User: The target is a bacterial DUF433 domain-containing protein.

Target sequence: MENINLKTLIERITLNADVCHGKPTIRNMRYPVDMILDLLASGMSFDEIKEDYPSIEDADILACLAFASRLTQVKTIQRLVV

Starting antibody Fv, numbered sequentially along each chain: VH: EVQLVESGGGLIQPGGSLRLSCAASGLTKPILAMSWVRQAPGKGLEWVSVIYKQGNTNYADSVKGRFTISRDNSKNTLYLQMNSLRAEDTAVYYCARRRSLFRSWGQGTLVTVSS VL: DIQMTQSPSSLSASVGDRVTITCQASQDIYDQLNWYQQKPGKAPKLLIYDADRLHTGVPSRFSGSGSGTDFTFTISSLQPEDIATYYCQQAYVLPPTFGQGTRLEIK

Backbone model:
Amino acid sequence: MENINLKTLIERITLNADVCHGKPTIRNMRYPVDMILDLLASGMSFDEIKEDYPSIEDADILACLAFASRLTQVKTIQRLVV
Amino acid sequence: EVQLVESGGGLIQPGGSLRLSCAASGLTKPILAMSWVRQAPGKGLEWVSVIYKQGNTNYADSVKGRFTISRDNSKNTLYLQMNSLRAEDTAVYYCARRRSLFRSWGQGTLVTVSS
Amino acid sequence: DIQMTQSPSSLSASVGDRVTITCQASQDIYDQLNWYQQKPGKAPKLLIYDADRLHTGVPSRFSGSGSGTDFTFTISSLQPEDIATYYCQQAYVLPPTFGQGTRLEIK
Repeated sequence: MENINLKTLIERITLNADVCHGKPTIRNMRYPVDMILDLLASGMSFDEIKEDYPSIEDADILACLAFASRLTQVKTIQRLVV
Repeated sequence: EVQLVESGGGLIQPGGSLRLSCAASGLTKPILAMSWVRQAPGKGLEWVSVIYKQGNTNYADSVKGRFTISRDNSKNTLYLQMNSLRAEDTAVYYCARRRSLFRSWGQGTLVTVSS
Repeated sequence: DIQMTQSPSSLSASVGDRVTITCQASQDIYDQLNWYQQKPGKAPKLLIYDADRLHTGVPSRFSGSGSGTDFTFTISSLQPEDIATYYCQQAYVLPPTFGQGTRLEIK
């Protein structure tokens, strides 16, 4: 595996008001980060995700995880109601 | 090229059971997620169920509790056990690769639920 | 569930015509929209994924566009072999859902 820099991964996450209503997305594409995280949570493997979404790369999936990790480091975490 | 062949369809009375099979051949890689998709005569397509590589599953609400998807990886075969069949289950049943992007489809097998 | 509504339900066109079919989602599905072709008695065949990307081996006269809730499928110059029913399908959330279909006929 090539050395993957976390800063380089996070750069794949874009916030553009004109894309997906300003939600975090991958590389200004219309793939919202929350969708990718939900696919992982459903138990899909990276390979299964890439089969259904052929434009997504491993680094994109890792970028979504890196972004979520950064979010858990905020001062205040509200309890998620499921 | 991956080929998918369904079998096991037929005529059954309401309340009955059938088991559909989907044999996969021409594989160069292990099959990952697999789905069943059905089409009532003269109607559109309706997703039924998916099974993932890890064995977890999802079902359409219309079949949950009555249908069970499974697979035998040693035979590269997907199954759909259909119990408590109803008239509205009448359809051609296709197996298809994947969950949300259906690249490869079988030819379908007809299930008719009628008195 | 996300409802997918296609327009028109059917249409007739001449060989060489530009054909346009629309698909509307009941909520934002971003670019997660696929198009399928189904000929009578046959299984569906994938044509377009991610709203605008052509599947391998699909002729370039087929194209797709749109994002969010409104999507368009176009055949730039209709051929006799394009007689079929066309379906859109959202790939954003479970269950994946299909439009009701558009039956295309040659005049």

Expert: All structures and outcomes here are a model's predictions, plausible but unmeasured.

User: Light-chain Gln32 hydrogen-bonds to the target's Arg30 backbone and rests against its Tyr31, Met35 and Tyr53. Does changing glutamine 32 to isoleucine strengthen binding?

Expert: Yes, stronger binding is predicted, making this the current lead. Isoleucine gives up the hydrogen bond but keeps the other contacts. That largely hydrophobic patch probably prefers a nonpolar partner.

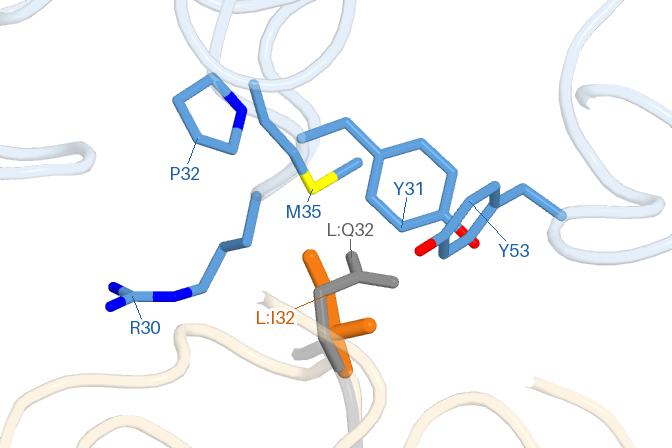
Light-chain glutamine 32 to isoleucine (old side chain gray, new orange), with the target's Arg30, Tyr31, Met35 and Tyr53 in blue. Each close-up shows one of several predicted models, with close polar atoms joined by dashes; the text follows the consensus of the predictions, so the two can differ.

User: Light-chain Ala91 bonds through its backbone to the target's Tyr53. Would alanine 91 to glycine bind more weakly than the current lead, or more strongly?

Expert: More weakly, the model suggests. The hydrogen bond survives, so contacts don't explain it. Glycine may loosen the loop.

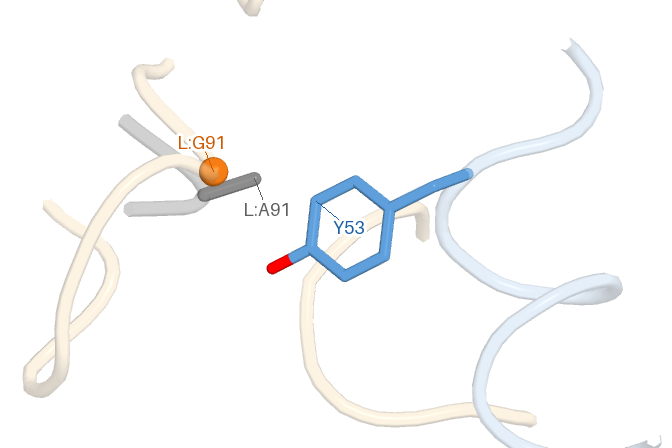
Light-chain alanine 91 to glycine, beside the target's Tyr53.

User: Light-chain Tyr30 lies against the target's Cys20, Arg30 and Pro32 and hydrogen-bonds to its Lys23. Would tyrosine 30 to arginine be a gain or a loss?

Expert: A predicted loss. Arginine keeps the packing but replaces the hydrogen bond with a positive charge near Lys23, which probably repels it.

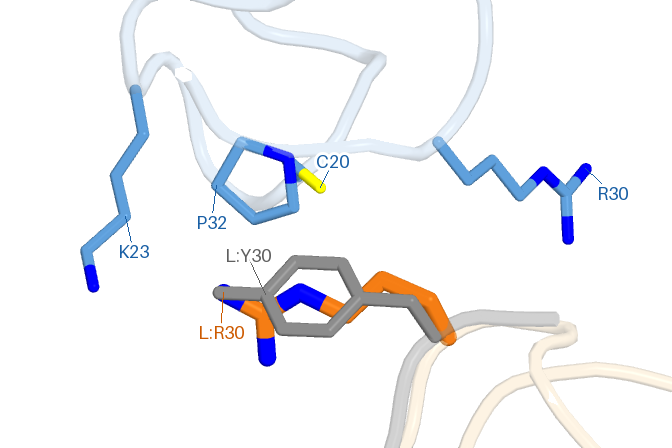
Light-chain tyrosine 30 to arginine, among the target's Cys20, Lys23, Arg30 and Pro32.

User: Heavy-chain Leu101 touches the target's Asp52 and Pro54, with a backbone hydrogen bond to Asp52. Would you expect leucine 101 to valine to help?

Expert: No, it should hinder engagement. Valine only grazes Asp52 and seems too short to reach Pro54. Both it and heavy-chain Arg99 lose their backbone bonds to Asp52.

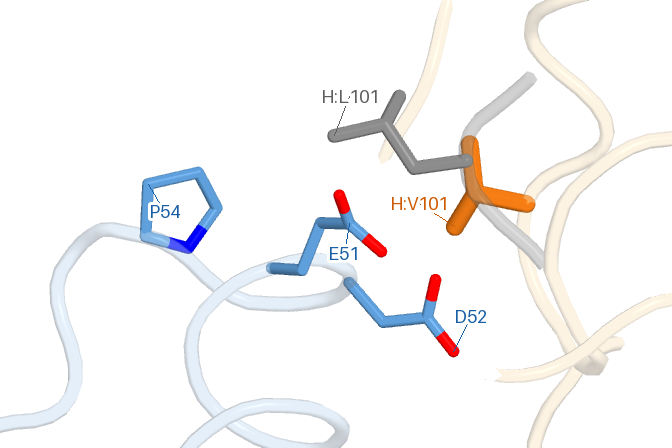
Heavy-chain leucine 101 to valine, near the target's Asp52 and Pro54.

User: Heavy-chain Asn58 has no lasting target contact, while light-chain Arg53 hydrogen-bonds to the target's Ser55. With asparagine 58 to tyrosine and arginine 53 to asparagine, how would the binder fare?

Expert: Likely better, and both changes enter the current lead. Asn53 lets go of the target, but Tyr58 meets its Ser42 and bonds to that backbone. Heavy-chain Tyr52 trades the target's Glu48 for Ser42 and Gly43. Fuller coverage there may help, though neither change is isolated.

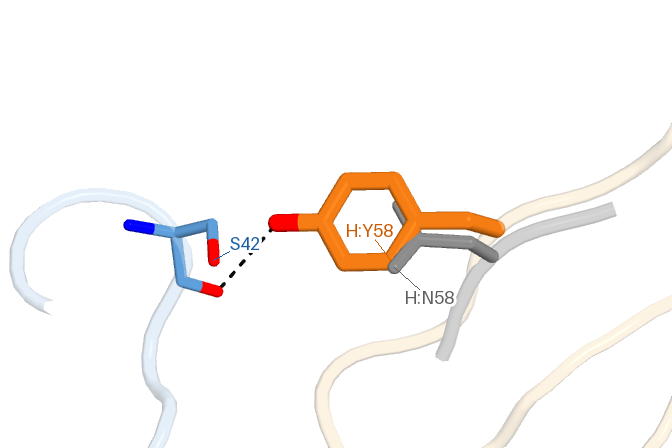
Heavy-chain asparagine 58 to tyrosine, beside the target's Ser42.

User: Heavy-chain Tyr52 now covers the target's Ser42, Gly43 and Met44, and light-chain Tyr92 touches its Met35. Do tyrosine 52 to serine and tyrosine 92 to phenylalanine strengthen binding?

Expert: No, predicted binding weakens sharply. Phe92 still meets Met35, whereas Ser52 merely brushes the target's Glu48. Losing the ring at heavy-chain 52 is the likelier cause, though the changes come together.

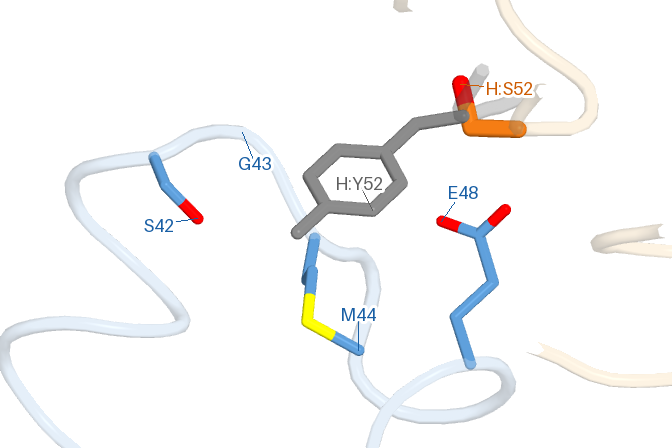
Heavy-chain tyrosine 52 to serine, with the target's Ser42, Gly43, Met44 and Glu48.

User: Heavy-chain Arg98 leans on the target's Glu51 and bonds to its backbone. Light-chain Asp31 forms a salt bridge with the target's Arg30. Would arginine 98 to alanine plus aspartate 31 to glycine bind more weakly or more strongly?

Expert: More strongly, by prediction, so the current lead takes both. Ala98 still touches Glu51, and heavy-chain Arg103 takes over the backbone bond. Gly31 hardly reaches Arg30, which gains a bond to the light-chain Gly66 backbone. Smaller residues may let their neighbours settle better, but the credit can't be divided.

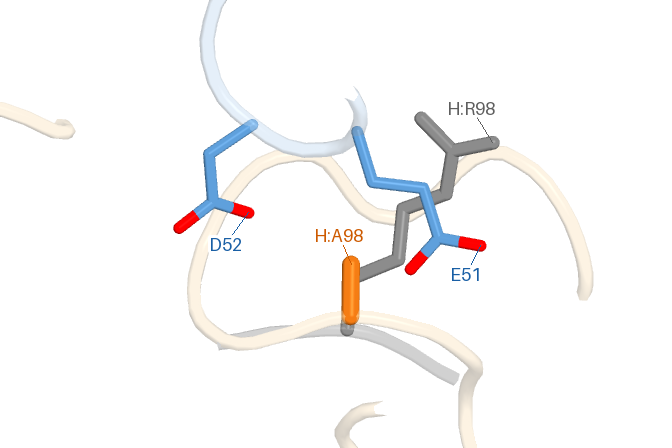
Heavy-chain arginine 98 to alanine, near the target's Glu51 and Asp52.

User: Heavy-chain Arg97 forms a salt bridge with the target's Glu51, and light-chain Gly31 skims its Arg30. Would arginine 97 to glutamate with glycine 31 to aspartate be a gain or a loss?

Expert: A computed loss. Asp31 restores its salt bridge, but Glu97 sets a negative charge beside Glu51. Repulsion is plausible, although undoing the glycine may also cost something.

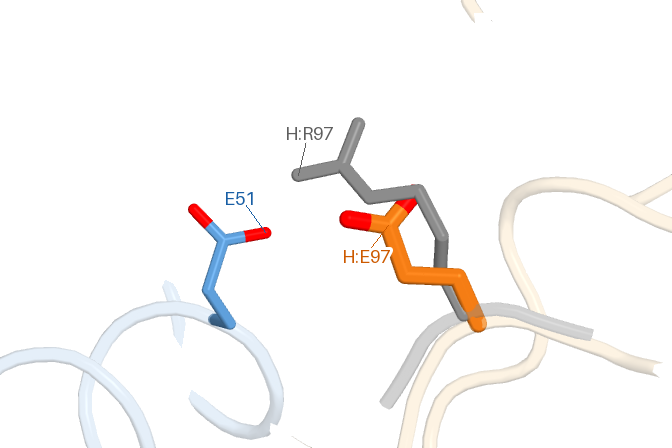
Heavy-chain arginine 97 to glutamate, facing the target's Glu51.

User: Heavy-chain Ser100 hydrogen-bonds to the target's Asp52 through both backbone and side chain. Would you expect serine 100 to aspartate to help?

Expert: No, engagement should suffer. Aspartate keeps the backbone bond and adds one to the target's Tyr53, but brings a like charge to Asp52. Heavy-chain Arg99 also loses its salt bridge to Asp52 and its bond to Tyr53. This acidic spot apparently resists more acid.

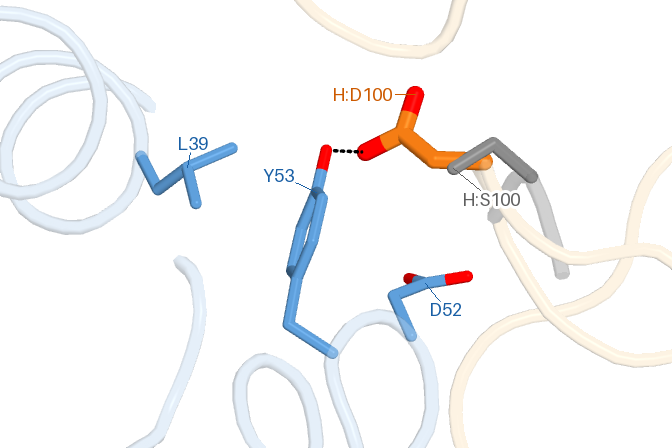
Heavy-chain serine 100 to aspartate, beside the target's Asp52 and Tyr53.

User: In the current lead, light-chain Tyr30 touches the target's Cys20 and Pro32, and light-chain Tyr92 its Met35. How would tyrosine 30 to arginine with tyrosine 92 to glutamate fare?

Expert: Likely worse. Arginine again sits near the target's Lys23, and Glu92 scarcely contacts Met35 or Tyr53. Since the arginine was unfavorable alone, glutamate's share is unclear.

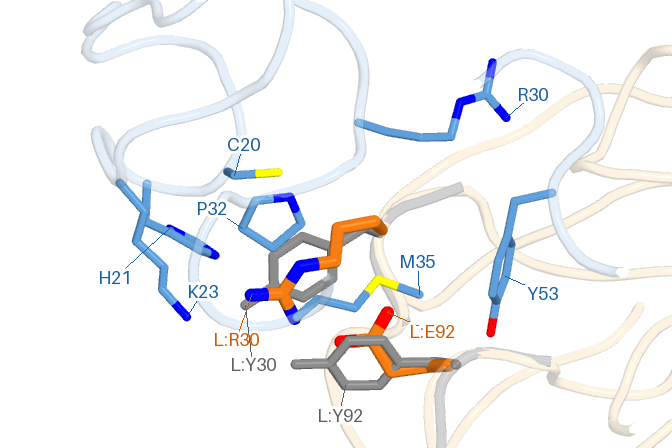
Light-chain tyrosine 30 to arginine and tyrosine 92 to glutamate, with the target's Cys20, Lys23, Pro32 and Met35.

User: Heavy-chain Arg97 pairs with the target's Glu51, while heavy-chain Arg99 engages its Met44, Asp52 and Tyr53. Do arginine 97 to proline and arginine 99 to aspartate strengthen binding?

Expert: No, predicted binding is far weaker, and the model finds no reliable placement, so new contacts are unknown. Removing both positive charges from an acidic surface is a plausible cause, and proline may distort the loop.

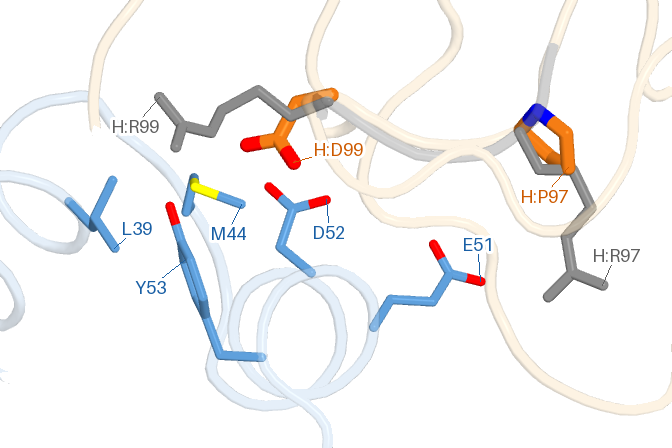
Heavy-chain arginine 97 to proline and arginine 99 to aspartate, overlaid on the earlier pose by the target's Met44, Glu51, Asp52 and Tyr53.

User: Heavy-chain Leu101 and light-chain framework Tyr49 both rest on the target's Pro54. Would leucine 101 to aspartate plus tyrosine 49 to histidine bind more weakly or more strongly?

Expert: Much more weakly, the model predicts. Asp101 holds the target's Asp52 but leaves Pro54, and His49 makes no stable contact. Uncovering the proline and adding acid near Asp52 could both contribute.

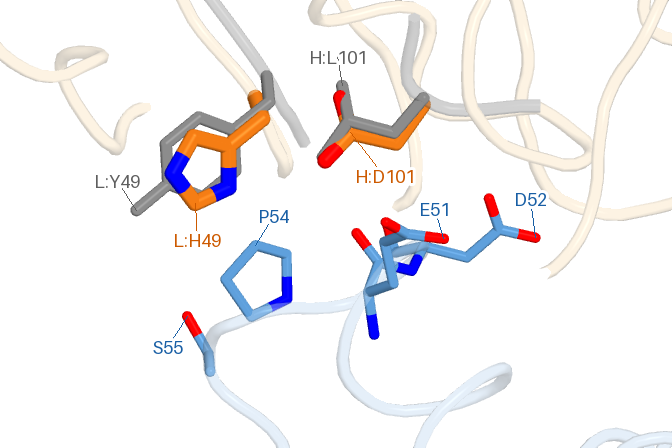
Heavy-chain leucine 101 to aspartate and light-chain tyrosine 49 to histidine, around the target's Asp52 and Pro54.

User: Back at heavy-chain Ser100, which bonds to the target's Asp52, would serine 100 to alanine be a gain or a loss?

Expert: Neither, by prediction, so serine stays. Alanine keeps only the backbone bond, suggesting the hydroxyl adds little and a small, uncharged residue suffices.

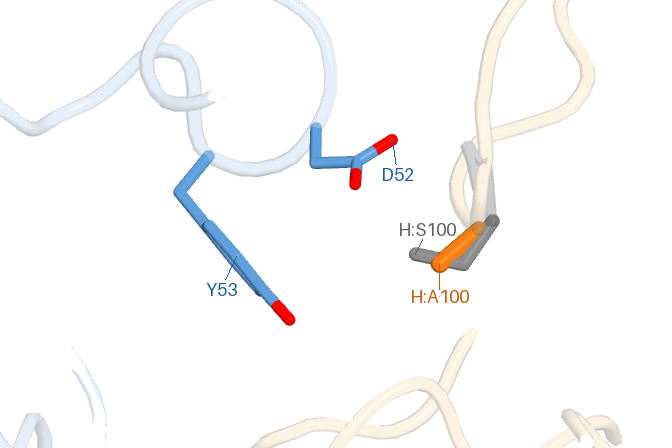
Heavy-chain serine 100 to alanine, near the target's Asp52 and Tyr53.

User: Heavy-chain Leu101 spans the target's Asp52 and Pro54, and light-chain Asp28 hydrogen-bonds to its His21. Would you expect leucine 101 to methionine with aspartate 28 to glutamate to help?

Expert: No, predicted engagement is about the same, and neither is kept. Methionine preserves leucine's contacts, probably because it is also long and nonpolar. Glutamate retains the His21 bond and adds some packing.

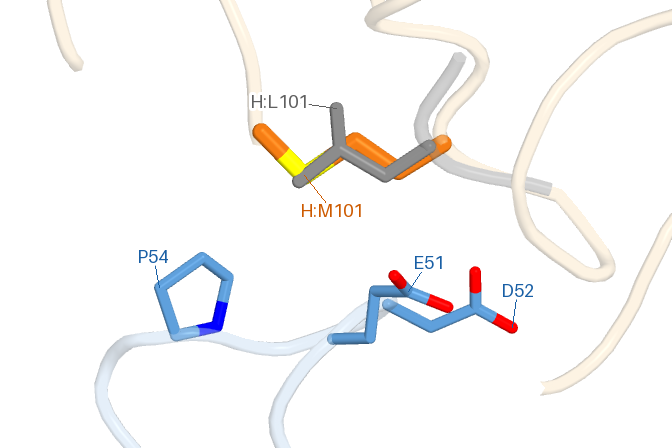
Heavy-chain leucine 101 to methionine, beside the target's Asp52 and Pro54.

User: Heavy-chain Tyr58 bonds to the target's Ser42 backbone. How would tyrosine 58 to phenylalanine fare?

Expert: Likely on par with the current lead, which keeps tyrosine. Phenylalanine rests against Ser42 without the bond, so the hydroxyl seems dispensable.

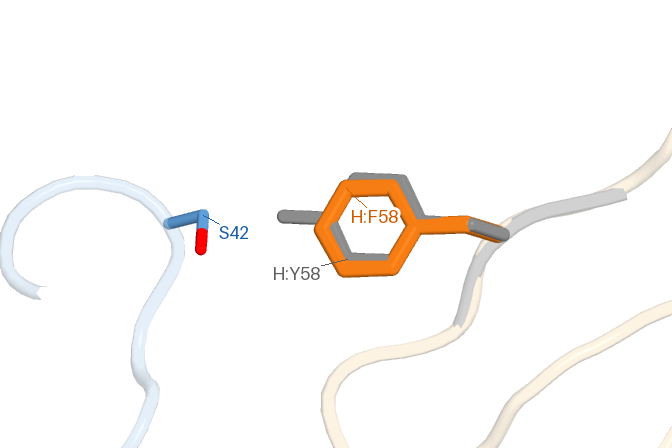
Heavy-chain tyrosine 58 to phenylalanine, beside the target's Ser42.

User: Which design is best overall?

Expert: The one from step seven, with heavy-chain Tyr58 and Ala98 and light-chain Gly31, Ile32 and Asn53. It is predicted to bind far better than the start, with moderate confidence in its interface.

Final sequence: VH: EVQLVESGGGLIQPGGSLRLSCAASGLTKPILAMSWVRQAPGKGLEWVSVIYKQGNTYYADSVKGRFTISRDNSKNTLYLQMNSLRAEDTAVYYCARARSLFRSWGQGTLVTVSS VL: DIQMTQSPSSLSASVGDRVTITCQASQDIYGILNWYQQKPGKAPKLLIYDADNLHTGVPSRFSGSGSGTDFTFTISSLQPEDIATYYCQQAYVLPPTFGQGTRLEIK

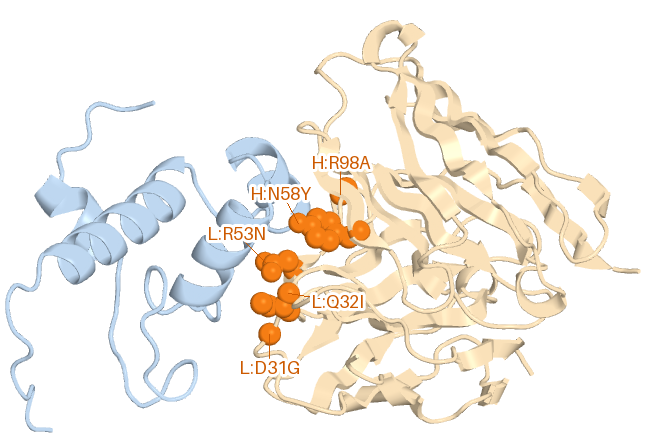
The final complex, with the target pale blue, the binder pale orange and side chains that differ from the start as orange spheres.

User: What does this target want from a binder?

Expert: The predictions favor heavy-chain arginines at 97 and 99 facing the target's acidic Glu51 and Asp52, then a small, uncharged residue at 100. They favor a long nonpolar side chain at heavy-chain 101, covering the target's Pro54 alongside light-chain Tyr49, and aromatic rings at heavy-chain 52 and 58 over the target's Ser42 to Met44 stretch.

On the light chain, they favor isoleucine at 32 against the target's Tyr31, Met35 and Tyr53, tyrosine at 30, and alanine over glycine at 91. They disfavor acids near the target's Glu51 and Asp52, positive charge near its Lys23, and shrinking the side chains that cover its Met44 and Pro54.